Researcher: The target is a DUF1653 domain-containing protein: MQPAAGIYRHYKGQRYRVLGTAHHSETMEPLVVYQALYGEHGLWVRPAAMFCETVELEGEPIPRFALEQADSDDTPDNPSTGTSS

The starting nanobody, numbered sequentially along its chain, is: QVQLQESGGGLVQAGGSLTLSCAVSGLTLSNYVMGWFRQAPGKEREFVAAINWRDGSTYYTDSVKGRFTISRDNAKNTVFLQMNSLKPEDTAVYYCAADLDGSLHNANEVTGYDYWGQGTQVTVSS

Here is the predicted structure of the unmutated complex.
């Protein structure tokens, strides 16, 4: 229901960091809070249902946002090879 | 597969009106943003109007506000652009586009759209 915090790839190829899920204070709708990892690194929100949906691209269902790396406080102290897109 | 088919273009006198249509096949338009863009000779393709299919909210570029209206027919998966009070500056090829992401904050950017029609010519004579 709520997507894990971490790094996601949008089906158009851009990467985002999901920071968490908030609730709209008037409607109680769950809203995913995420940050672009390109451009000005803007902050965005989106209904959690839409964030987690698949889209049909050329007849194939694909996730709108695909989890690439979940956030973990247990991650070893290794520099990871990040890829900017 | 997904196809966007524009129609309704043509030659019209300044001050006249046209209605453009964009029929969408291969998609059920429920969460998508649909947009109209135009490209005049020698210029870059520019945003005209967009509609969020989910809630019907709309956004327009300033030069068409009050003259153009974007609308939809959910039953026919069709988007319309009603163009009134046409000016010679409105002469362009008009393109329909679909954004499967479904949010308006990218609606004014060409790169925010996944599918494009082939365009329909609108020519406004003085």

Modeller: Every structure and effect here comes from computed predictions, not from measurement.

Researcher: What does D101E do in the binder's CDR3?

Modeller: Predicted binding is weaker. Glutamate keeps the charge and adds length, but neither version is placed reliably on the target, so the cause is unclear.

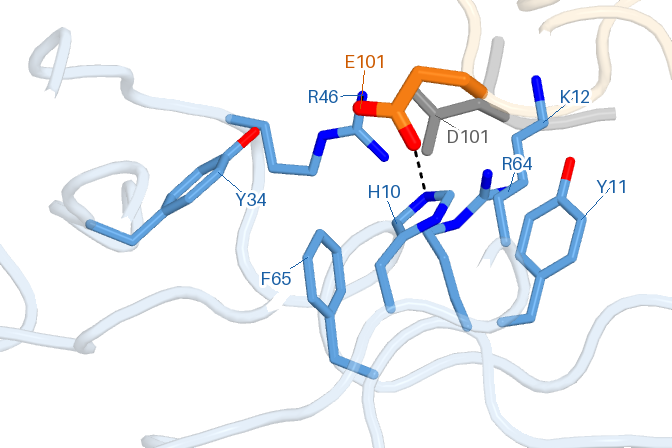
D101E near target H10, R46 and R64, with the old side chain gray, the new one orange and target residues blue. Throughout, dashed lines are the polar contacts of just the one model drawn; the text counts only contacts that most of the models share.

Researcher: And S103V with Y113V, in the same loop?

Modeller: This mutant is predicted to bind more weakly. It gives up hydroxyl groups and an aromatic ring, but there is no trustworthy pose to interpret.

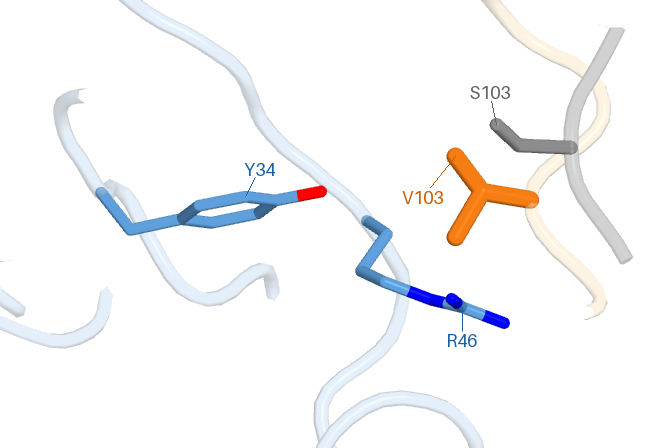
S103V with target Y34 and R46.

Researcher: What about D99W, also in CDR3?

Modeller: Predicted binding weakens. A bulky ring replaces a small acid, and the binder's position remains uncertain.

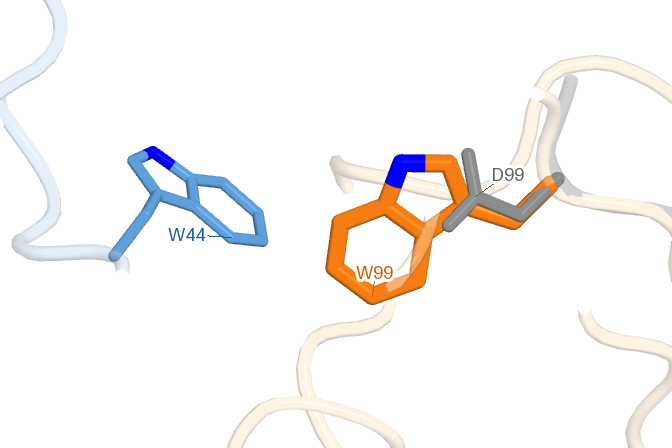
D99W near target W44, with the old binder laid onto the new pose.

Researcher: Does R54I in CDR2 change anything?

Modeller: Predicted binding is about the same. Trading a positive charge for a hydrophobic branch leaves the pose unresolved, and arginine stays.

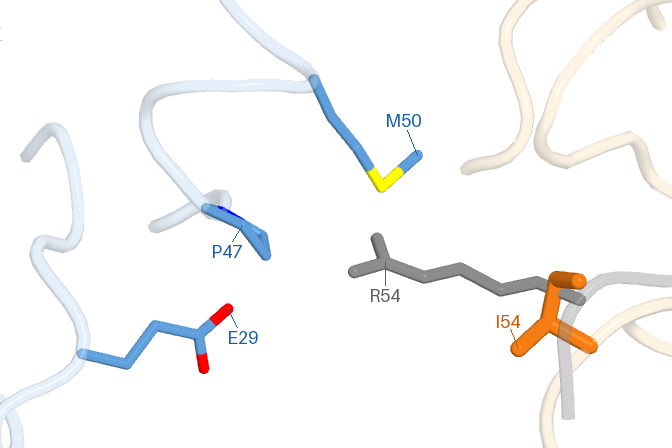
R54I with target E29, P47 and M50.

Researcher: How does L100R fare in CDR3?

Modeller: It gives weaker predicted binding, again without dependable contacts to explain why. The starting sequence is still the best design so far.

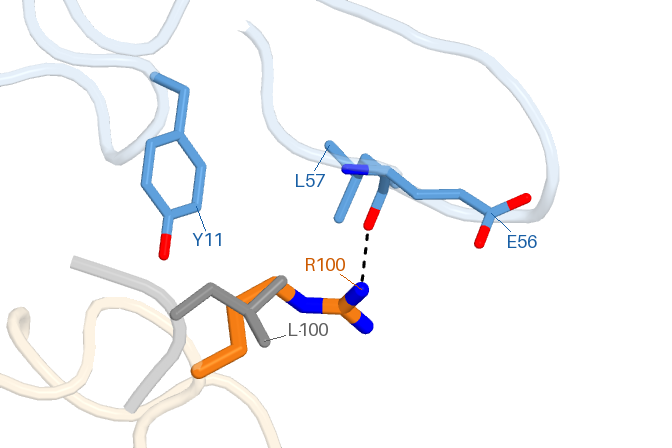
L100R with target Y11, E56 and L57.

Researcher: And H105Q, further along that loop?

Modeller: Predicted binding is stronger, and a well-defined pose emerges. Q105 hydrogen-bonds to Y16, Y34 and R46 on the target's strands and rests against Y34 and W44. Its flexible amide both donates and accepts hydrogen bonds, which may suit these partners better than histidine's rigid ring. Q105 is carried forward.

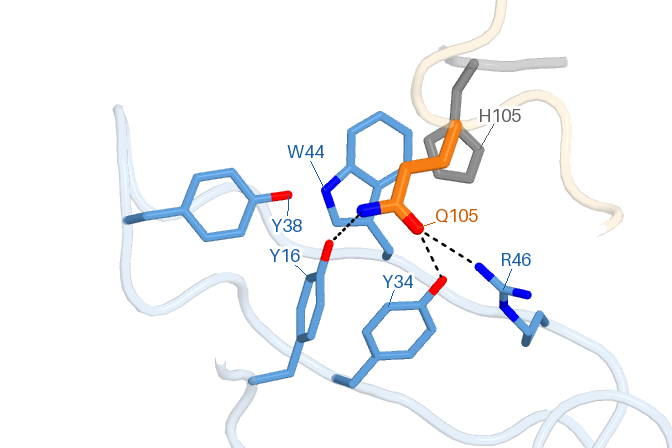
H105Q with target Y16, Y34, W44 and R46.

Researcher: What if S103G is combined with the reversal Q105H?

Modeller: Predicted binding is weaker, and the pose becomes uncertain again. The mutant removes both the Q105 network and the hydroxyl that bonds binder S103 to target R46. Restoring histidine could be enough to explain this.

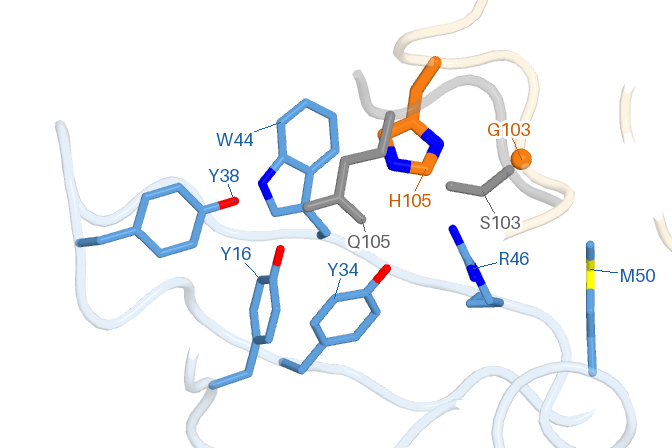
S103G and Q105H with target Y16, Y34, W44 and R46.

Researcher: What about D55S and S57N in CDR2?

Modeller: Together they strengthen predicted binding and are kept. Neither position holds a consistent target contact before or after, and binder N31 loses its hydrogen bond to target E53, so the contacts don't account for the gain.

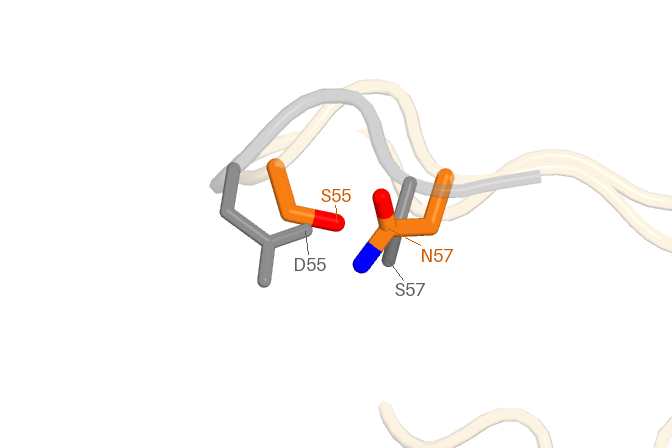
D55S and S57N, with no target residue close enough to draw.

Researcher: How about S103F with Q105E?

Modeller: Predicted binding is far weaker, with no reliable pose. Phenylalanine cannot replace serine's hydrogen bond to target R46, while glutamate lacks glutamine's donor group and puts a charge among the target's aromatic rings. Either could be responsible.

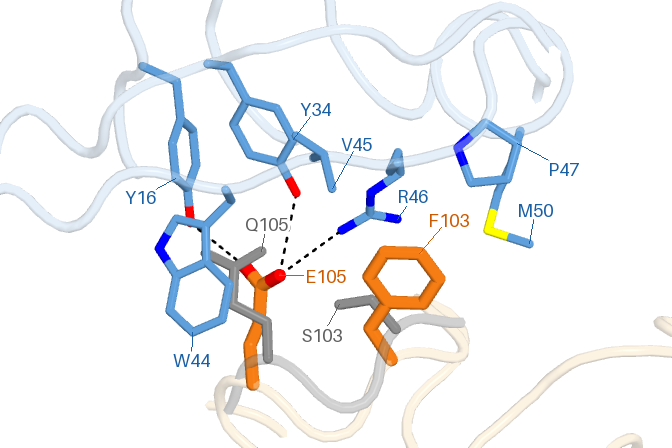
S103F and Q105E with target Y16, Y34, W44 and R46.

Researcher: And the neighbouring pair G102A and S103N?

Modeller: The prediction is weaker binding. Position 102 still only grazes target M50, and N103 brushes R46 without serine's hydrogen bond. Binder L100 loses its packing on L57, D101 its backbone bond to R64, and Q105 its bond to Y16. New links from binder S30 to E53 and R54 to E29 apparently don't compensate. The larger side chains may shift CDR3.

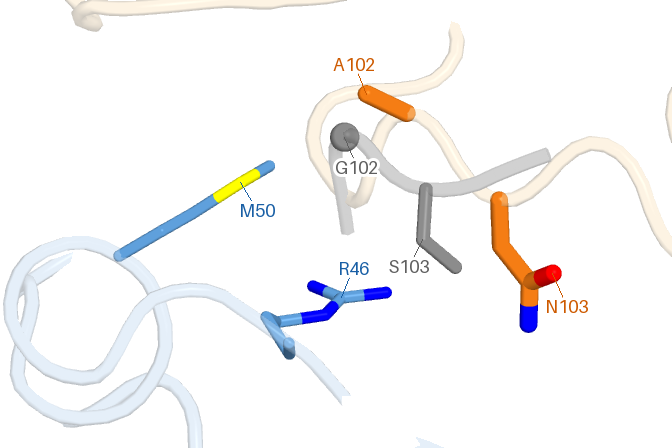
G102A and S103N with target R46 and M50.

Researcher: What does G102R do alone?

Modeller: It makes predicted binding far weaker. Glycine lies lightly against M50 in a target helix, whereas the arginine mutant has no settled pose. The loop may need glycine's small size or backbone freedom.

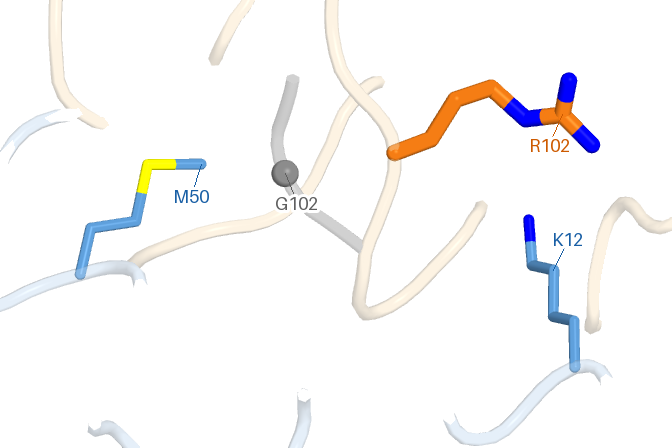
G102R near target K12 and M50, with the mutant laid onto the earlier pose.

Researcher: And D101M?

Modeller: Predicted binding is far weaker here, and the pose is no longer dependable. D101 forms salt bridges with target R46 and R64, packs against and hydrogen-bonds to H10, and makes backbone hydrogen bonds with Y11 and R64. Neutral methionine cannot pair with the arginines, which probably removes an anchor.

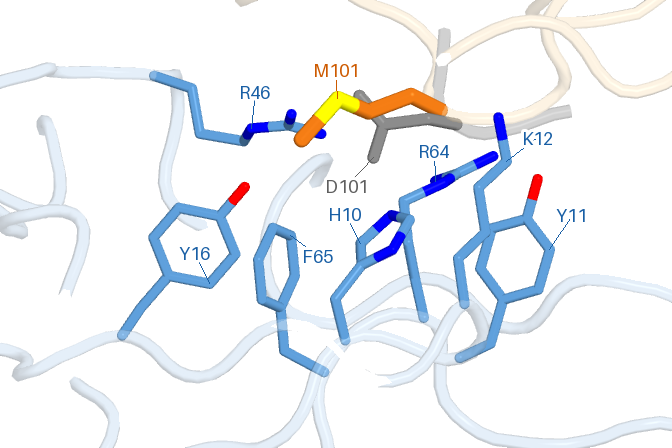
D101M with target H10, Y11, R46 and R64.

Researcher: What about N52Q in CDR2 with G112A in CDR3?

Modeller: Stronger predicted binding makes this the best design so far. Q52 just reaches target M50, and A112 retains glycine's backbone hydrogen bond to K12. Binder N31 gains packing on M50, D114 gains packing on L57, and L100 adds a backbone bond to R64, although D101 loses its salt bridge there. The fit seems to adjust broadly, and neither mutation can be credited alone.

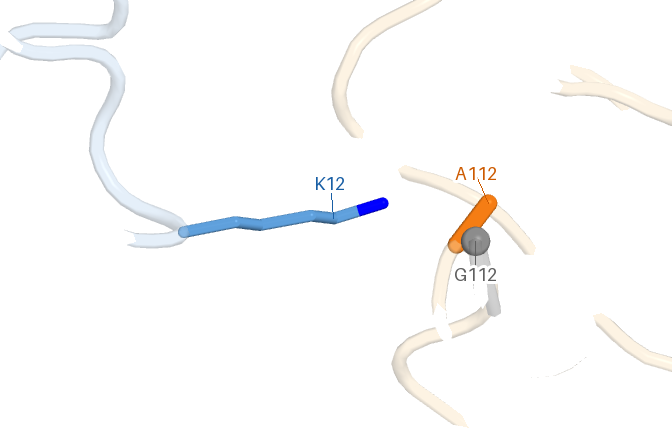
G112A with target K12.

Researcher: How do L104F and N106T fare in CDR3?

Modeller: Predicted binding is stronger, so both stay. Position 104 has no lasting target contact either way, and T106 gives up asparagine's hydrogen bond to target Y38. Binder N31 gains packing on E53, while D114 loses a salt bridge with K12. These shifts offer no clear explanation.

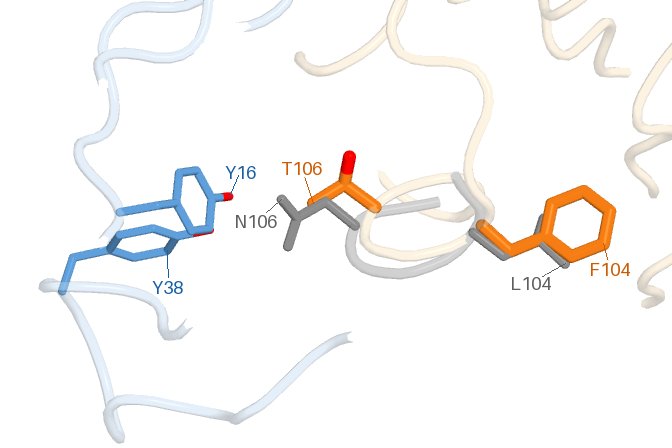
L104F and N106T with target Y16 and Y38.

Researcher: And Y113F with Y115A, at the end of CDR3?

Modeller: That pair leaves predicted binding far weaker. Position 113 skims target K12 with either ring, but A115 loses tyrosine's packing on L57 and its hydrogen bond to the E58 backbone. Binder N31 also lets go of E53, and L100 loses its backbone bond to Y11. The salt bridges from D101 to R64 and D114 to K12 return, seemingly without making up the loss.

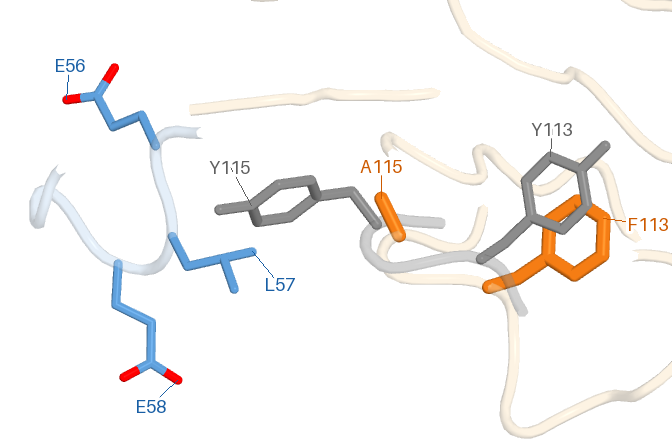
Y113F and Y115A with target E56, L57 and E58.

Researcher: What about N31H in CDR1 with Y115T?

Modeller: Predicted binding is far weaker. H31 preserves asparagine's packing on target M50 and E53 and its hydrogen bond to E53, while T115 no longer holds L57 or E58. Both mutants lacking Y115 suffer heavily, suggesting that its long ring and hydroxyl matter, though it is never changed alone.

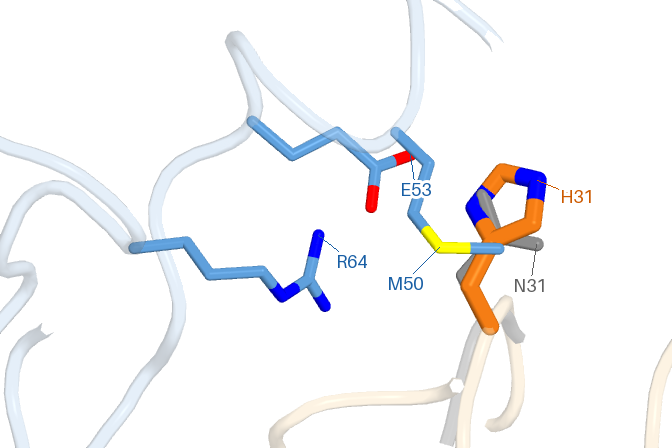
N31H with target M50, E53 and R64.

Researcher: What does Y32V do in CDR1?

Modeller: It strengthens predicted binding and is kept. Tyrosine's packing on target V55 disappears and valine makes no persistent contact, but neighbouring N31 gains a backbone hydrogen bond to target R64. The smaller side chain may let CDR1 settle closer.

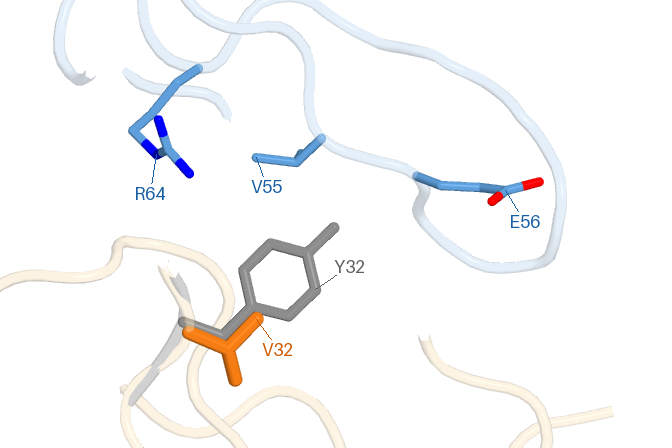
Y32V with target V55, E56 and R64.

Researcher: Which design comes out best overall?

Modeller: The one carrying Y32V, N52Q, D55S, S57N, L104F, H105Q, N106T and G112A. It has a confidently modelled interface and far stronger predicted binding than the start: QVQLQESGGGLVQAGGSLTLSCAVSGLTLSNVVMGWFRQAPGKEREFVAAIQWRSGNTYYTDSVKGRFTISRDNAKNTVFLQMNSLKPEDTAVYYCAADLDGSFQTANEVTAYDYWGQGTQVTVSS

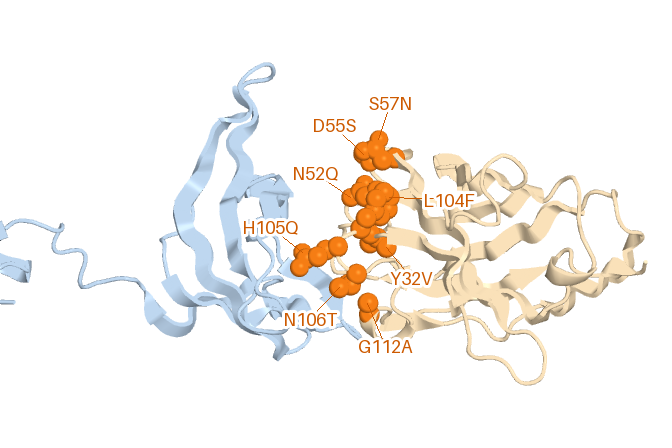
The final complex, with the target pale blue, the binder pale orange and side chains that differ from the start as orange spheres.

Researcher: What does this target want from a binder?

Modeller: The predictions favor an interface carried mainly by CDR3. They favor a short acid at binder position 101 against target H10 and R46, and a neutral amide at 105 among Y16, Y34, W44 and R46. Between them, glycine at 102 and serine at 103 fare best, though serine is only ever replaced alongside another mutation.

Binder L100 supplies hydrophobic packing on target Y11, V55 and L57, with D114 contacting Y11 and L57, and Y115 reaching L57 and the E58 backbone. Binder D99 forms a salt bridge with target K12, which also bonds to the A112 backbone. In CDR1, polar N31 meets target M50, E53 and R64, and valine beside it is preferred to tyrosine.

The predictions argue against removing the charge at 101, putting a long charged side chain at 102, returning to histidine at 105 and, probably, shortening Y115.